A protein surface rich in arginine and lysine poses a particular problem: its long, charged side chains are well solvated, and a binder must compensate for the water it displaces from them. The site considered here, on a NUDIX hydrolase from Burkholderiales, mixed such residues with aromatic and aliphatic groups across several strands and loops.

Target sequence: MPDATRLSCGVILLNERDQLLLAHATGSRWWDLPKGLAEPGESPFDAARRELREETGITLDEHGWADLGRHRYRPRKDLHLFTRRVHTRDVCLQDCVCTTSFRHPRSGRMLPEVDAFCWYDPADVPHRCAKAMTALLQDNGLLARALAASGASVAP

Starting minibinder sequence: PAPPRDARNPQQAQQLLELMYELWLEVNEEAEQLPDEDADDLDDLAEDIADALEYLRHNGEYGEATLALYRRLLADFEDLRRQRRAAQ

This is the structural model for those sequences.
Amino acid sequence: MPDATRLSCGVILLNERDQLLLAHATGSRWWDLPKGLAEPGESPFDAARRELREETGITLDEHGWADLGRHRYRPRKDLHLFTRRVHTRDVCLQDCVCTTSFRHPRSGRMLPEVDAFCWYDPADVPHRCAKAMTALLQDNGLLARALAASGASVAP
Amino acid sequence: PAPPRDARNPQQAQQLLELMYELWLEVNEEAEQLPDEDADDLDDLAEDIADALEYLRHNGEYGEATLALYRRLLADFEDLRRQRRAAQ
């Protein structure tokens, strides 16, 4: 594994009720943003949208996104986040599916890598997400920036 | 440089991936038994293992470097377990 700083790219997807999309990796104790490692030569924006599609099945075009920048997430790991608002009439969690799977080492069964999807209120983040993600989203204010950028301002 | 000769054994590569995933599950299970404030190091380790799994699945390189990574992650887990037992 490389010792260089790694880049993950992901999304804060917000709905019309100011809830964020979180996904649950099969076997994890925490919920997380849709995110993953950037491929060589891939722009952070393309990586974030690809990871959203692979983990949740949600495909969105390039319109309506705000770039929240690249941030130190963990030692030697940066996270570049983009945010966009959707409406739940256009993004139905019942249709979400993770298209990658793994063989469970104990049972031998093929299970999806992501097994659940949910809209959570911002206040749920410290109870659903691990400490590093909570610090980034809540303590460092990145979720508040996403809400402001994505049209929490409906004026005029 | 070319991957080690071990990387050309698909059965060993698959076994290593499954060992890595089992390690990830064990770390998550142990972290779940702790108060959240005591689980930070295990949660960080779980994310390092998840990154390793993602890298391996996307790149498909299995060999001595990948085996060494697994051994290091396993040793990190056992060190944390020893530290926790010593603190009881």
């Amino acid at each position: 594994m490389p010792d260089a700083t790694r880049l993950s790219c992901g999304v804060i997807l917000l709905n019309e009720r100011d809830q964020l999309l979180l996904a649950h990796a099969t076997g994890s104790r925490w919920w997380d943003l849709p995110k993953g490692l950037a491929e060589p030569g891939e722009s952070p924006f393309d990586a974030a949208r690809r990871e959203l599609r692979e983990e949740t099945g949600i495909t969105l075009d390039e319109h309506g996104w705000a770039d929240l920048g690249r941030h130190r997430y963990r030692p030697r790991k940066d996270l570049h986040l983009f945010t966009r608002r959707v409406h739940t009439r256009d993004v139905c969690l019942q249709d979400c599916v993770c298209t990658t799977s793994f063989r469970h080492p104990r049972s031998g069964r093929m299970l999806p890598e992501v097994d659940a999807f949910c809209w959570y209120d911002p206040a749920d983040v410290p109870h659903r997400c691990a400490k590093a993600m909570t610090a980034l989203l809540q303590d460092n204010g990145l979720l508040a920036r996403a809400l402001a950028a994505s049209g929490a301002s409906v004026a005029p | 440089p070319a991957p080690p000769r071990d990387a050309r054994n698909p059965q060993q590569a698959q076994q290593l991936l499954e060992l890595m995933y089992e390690l990830w599950l064990e770390v998550n299970e142990e972290a779940e038994q702790l108060p959240d404030e005591d689980a930070d190091d295990l949660d960080d380790l779980a994310e390092d293992i998840a990154d390793a799994l993602e890298y391996l699945r996307h790149n498909g390189e299995y060999g001595e470097a990948t085996l060494a990574l697994y051994r290091r992650l396993l040793a990190d887990f056992e060190d944390l377990r020893r530290q926790r037992r010593a603190a009881q």

All structures and outcomes below were predicted by computation, and none was tested experimentally.

In the starting model, the binder's first helix lay against target residues T26 to R29 and F102 to R106. Its acidic second helix ran past the target's K131, R74, K77 and R6. Each step modified the best design so far and was judged against it.

The first step, E22->W + E47->N, moved predicted binding essentially nowhere. In the first helix, W22 gave up a salt bridge to the target's R106 but hydrogen-bonded to the backbone of R103. In the second, N47 still touched the target's R74 but lost the glutamate's salt bridges to K35, R74 and K77 and its hydrogen bond to Y73. New contacts, including a bridge from binder D51 to target R74, may have compensated. The pair was not kept.

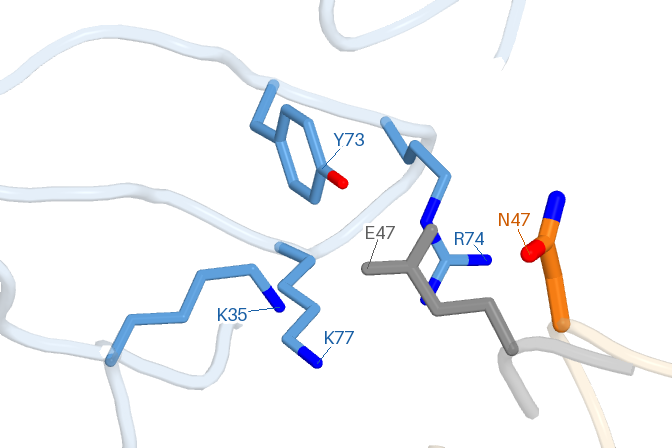
Binder E47->N is shown with the old side chain in gray, the new in orange, and target K35, Y73, R74 and K77 in blue. Throughout, dashed lines are the polar contacts of just the one model drawn; the text goes by what most predictions agree on, which may be fewer bonds.

With L34->M, the modelled complex was likely no different in strength from the starting one. Both side chains, in the loop between the first two helices, only grazed the target's R29, so there was probably little to gain or lose. Leucine stayed.

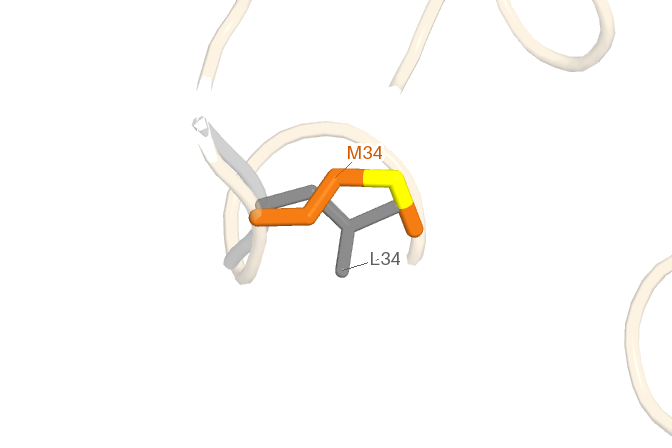
Binder L34->M is shown with no target residue near enough to draw.

In predicted binding, the N59->D variant was improved. The asparagine, at the end of the second helix, had no steady partner, whereas the aspartate formed a salt bridge with the target's R6. Adding charge with little change in size plausibly suited this basic strand. Nearby, binder D51 and E54 gained bridges to target R74 and K77, respectively, although D44 and E47 each lost one. D59 was carried forward.

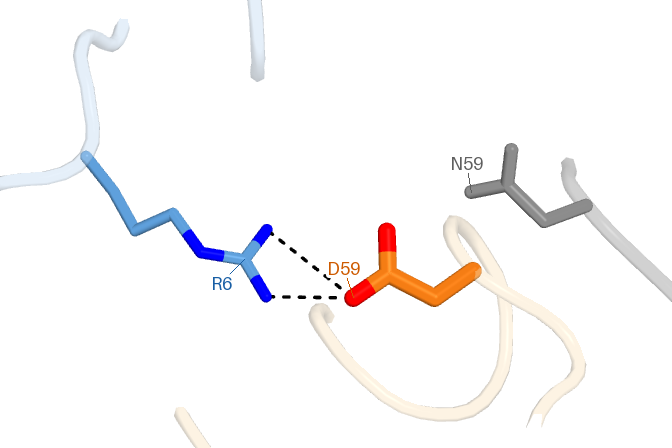
Binder N59->D is shown beside target R6.

The replacement Y55->E, in the second helix, left predicted binding as it was. Tyrosine had rested against the target's R6 and L37; glutamate dropped the L37 contact and paired with R6. Charge attraction seemed to substitute for aromatic packing without surpassing it, and tyrosine was retained.

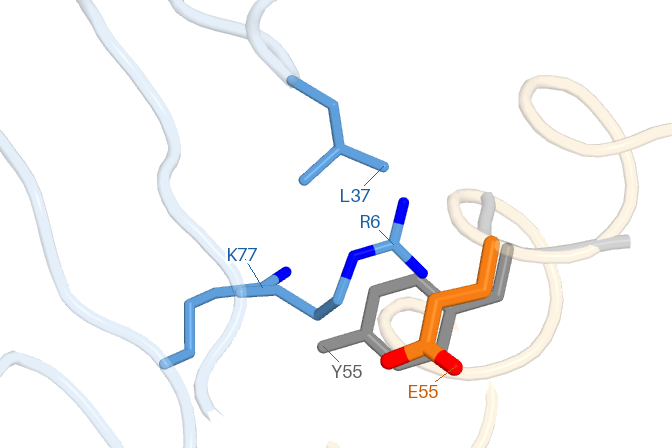
Binder Y55->E is shown with target R6, L37 and K77.

The binder bearing H58->W was predicted to engage the target less tightly than the best design so far. Histidine, late in the second helix, had touched the target's L37 and hydrogen-bonded to E39. Tryptophan merely leaned on E39, and the neighbouring bridge from binder D59 to target R6 disappeared. The larger ring probably fitted this polar corner poorly, and it was discarded.

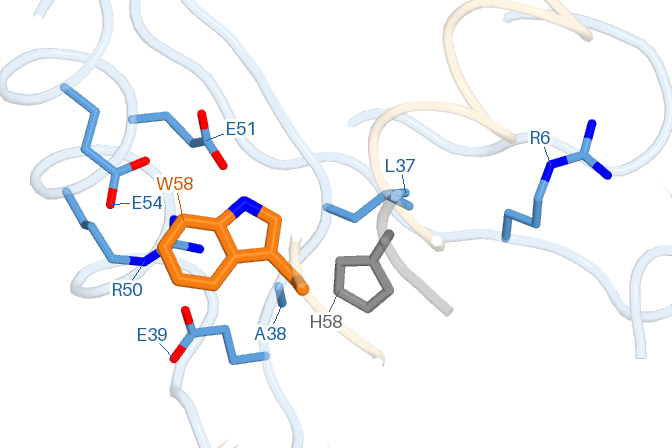
Binder H58->W is shown among target residues including R6, L37, A38 and E39.

The step L25->K + A31->R pushed predicted binding sharply downward. Both positions lay in the first helix. Leucine had nestled against the target's G27, P105 and R106, while lysine scarcely reached H104. R31 remained against the target's R29 but lost alanine's backbone hydrogen bond and brought like charges together. Lost packing, repulsion or both could have been responsible, and neither replacement was kept.

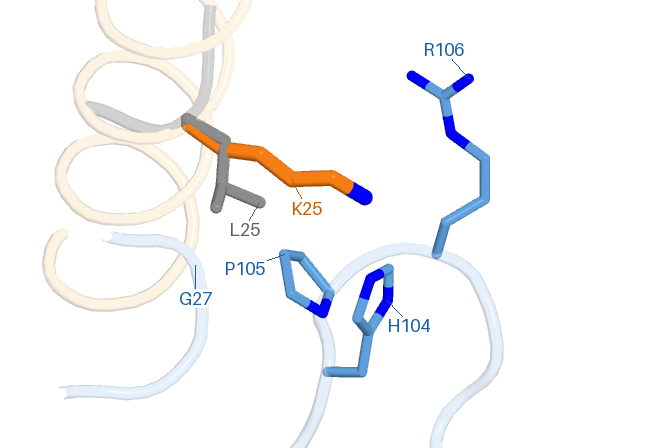
Binder L25->K is shown with target G27, H104, P105 and R106.

The complex formed with N28->S + Y55->L was predicted to be looser than with the best design so far. Position 28, in the first helix, made only glancing contact near the target's R29 before and after. Leucine at 55 barely reached the target's R6 and L37, where tyrosine had packed, and binder D59 lost its bridge to R6. Weaker contact around that arginine may have mattered, but the effects of the two replacements could not be separated. Both were dropped.

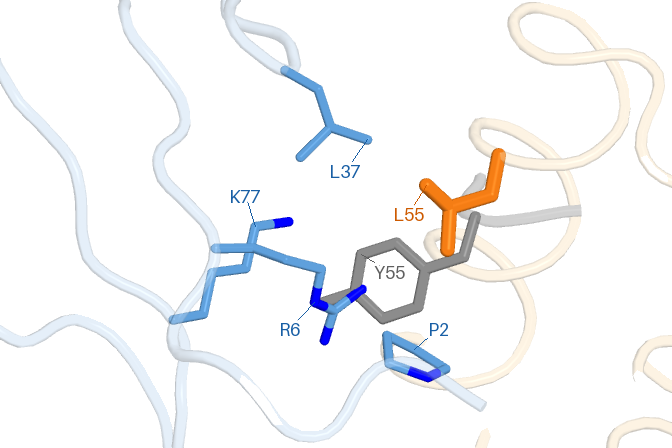
Binder Y55->L is shown with target P2, R6, L37 and K77.

In computed binding, the Y21->F + L25->K variant was severely impaired. Phenylalanine preserved the first helix's contact with target F102 and P105 but, lacking a hydroxyl, lost the hydrogen bond to the T26 backbone. Lysine again forfeited leucine's packing, and binder E29 lost its bridge to target R106. Its presence in both large declines made K25 the likeliest cause, although it was not tested alone. The pair was rejected.

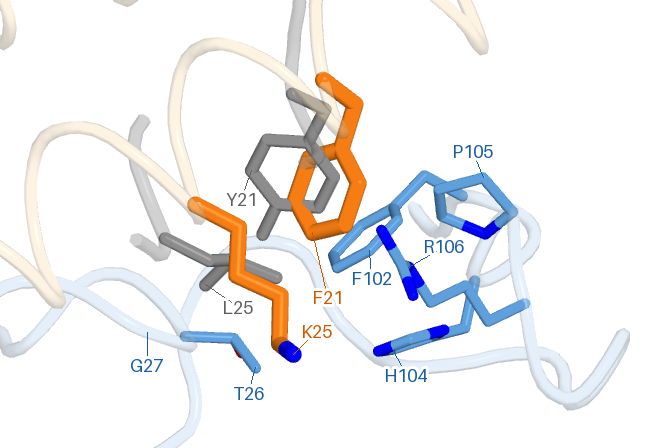
Binder Y21->F + L25->K is shown with target T26, G27, F102, H104, P105 and R106.

Truncation by Y21->A left computed binding about where it stood. Alanine still touched the target's P105 but lost F102 and the hydrogen bond to T26, while binder N28 gained a hydrogen bond to the backbone of target R29. The tyrosine's contacts thus seemed dispensable, which further implicated K25 in the preceding step. Alanine was not adopted.

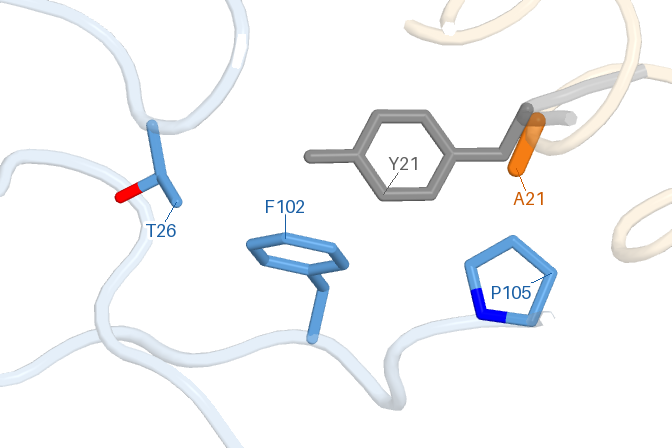
Binder Y21->A is shown with target T26, F102 and P105.

The binder bearing N28->Y was expected to hold the target less tightly than the best design so far. Tyrosine pressed against the target's G27 and S28, which asparagine had only brushed, but the binder shifted and its W24 lost contact with target T26 and G27. The added bulk apparently made contacts at its neighbours' expense, so asparagine stayed.

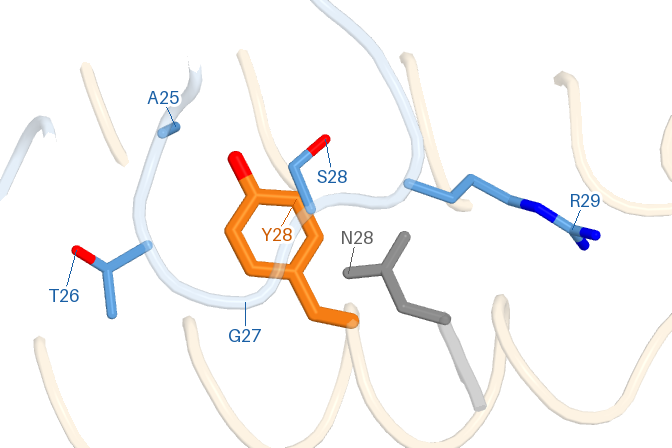
Binder N28->Y is shown beside target residues A25 to R29.

The replacement D48->E pushed predicted binding in neither direction. Aspartate, midway along the second helix, had formed a salt bridge with the target's R74, which the longer glutamate hardly touched. That bridge may have mattered little because other binder acids lay near R74. Aspartate was retained.

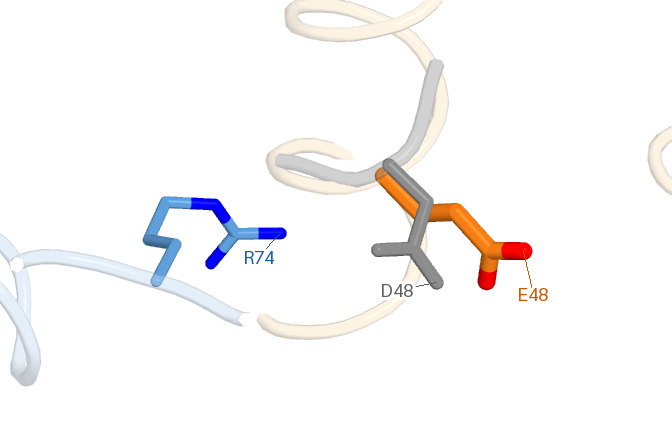
Binder D48->E is shown beside target R74.

With E54->S + D59->K, the modelled complex was likely looser than with the best design so far. Serine exchanged the glutamate's contact with target L37 and bridge to K77 for a hydrogen bond to target E51. Lysine abandoned the bridge to target R6 and only skimmed P40. Removing acids that faced basic residues was a plausible cause, though each replacement's share was unknown. Neither was kept.

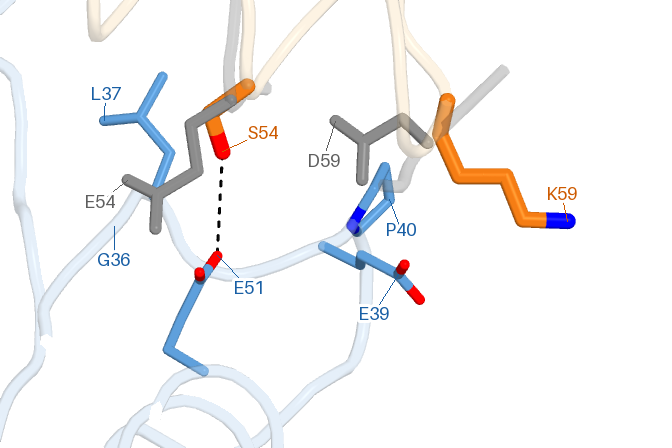
Binder E54->S + D59->K is shown with target G36, L37, E39, P40 and E51, the old binder laid onto the new pose.

As for predicted binding, the W24->N variant was essentially unchanged. Tryptophan, in the first helix, had covered the target's T26, G27 and S28, whereas asparagine found no lasting partner. Binder N28 settled against target G27 and S28 and hydrogen-bonded to the R29 backbone, perhaps making up the difference. Tryptophan stayed.

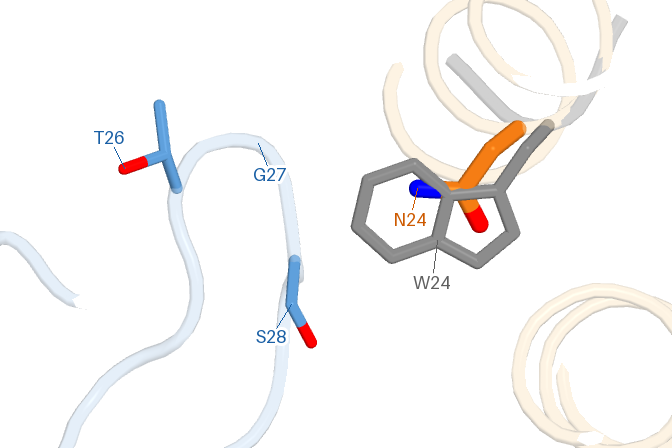
Binder W24->N is shown with target T26, G27 and S28.

The paired replacement N28->I + Y55->W weakened predicted binding. Isoleucine rested on the target's R29, which asparagine had only grazed, and tryptophan kept tyrosine's contacts with R6 and L37. However, the bridges from binder E32 to target R29 and from binder D59 to target R6 vanished, as did the hydrogen bond from binder H58 to target E39. The bulkier side chains may have disturbed these polar neighbours, and the pair was set aside.

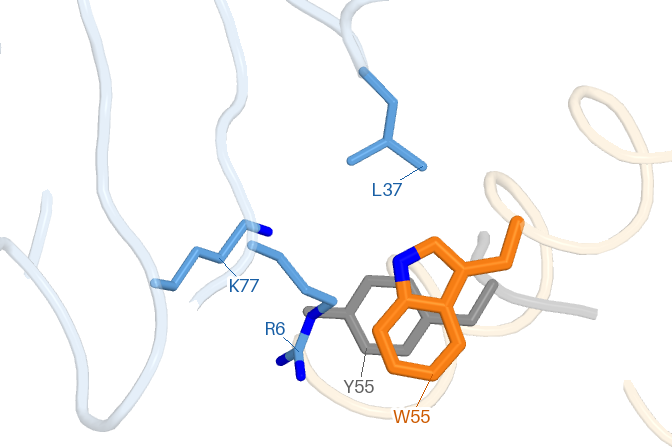
Binder Y55->W is shown with target R6, L37 and K77.

The binder bearing Y21->R + R57->K was predicted to engage the target more tightly than the best design so far. Arginine at 21 gave up the target's T26 and P105, stayed against F102 and formed a salt bridge with E113. In the second helix, K57 preserved the bridge that R57 had made to that same glutamate. The new pairing from R21 offered a reasonable explanation, but neither replacement was tested alone. Both were kept.

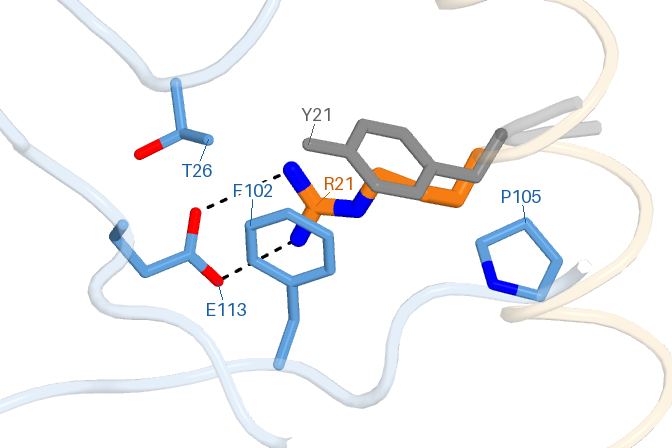
Binder Y21->R is shown with target T26, F102, P105 and E113.

The best design overall therefore carried Y21->R + R57->K + N59->D. It was predicted to bind far better than the starting design, with a confidently modelled interface.

Final sequence: PAPPRDARNPQQAQQLLELMRELWLEVNEEAEQLPDEDADDLDDLAEDIADALEYLKHDGEYGEATLALYRRLLADFEDLRRQRRAAQ

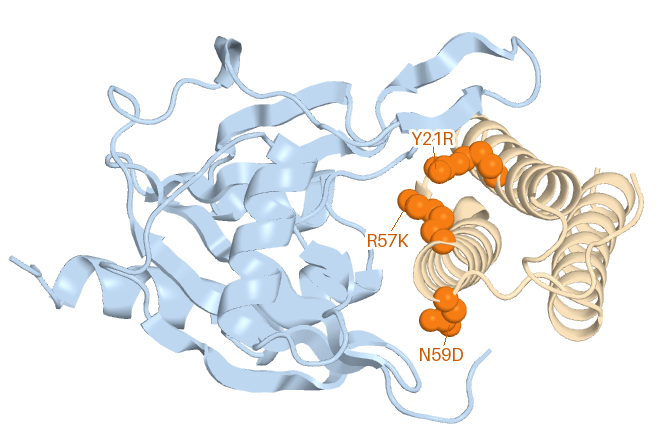
The final complex is shown with the target in pale blue, the binder in pale orange, and side chains that differ from the start as orange spheres.

For this target, the predictions favored matching charge locally. Along the binder's second helix, acids faced basic target residues: D36 and D43 met R29, D40 and D44 met K131, D48 and D51 met R74, and E54 met K77. Some bridges appeared expendable, but an aspartate at 59, facing target R6, gave the only gain traced to a single replacement. Positive side chains were favored at binder positions 21 and 57, within reach of target E113.

The predictions also favored retaining the binder's nonpolar L25 against target P105, a compact, polar N28 beside the target's G27 to R29 loop, and H58 near target L37. Aromatic rings at binder positions 21, 24 and 55 were individually replaceable. The changes to avoid were added bulk at 28 or 58 and, on the evidence of paired replacements, lysine at 25, a positive charge beside target R29, and loss of the acids at 54 and 59.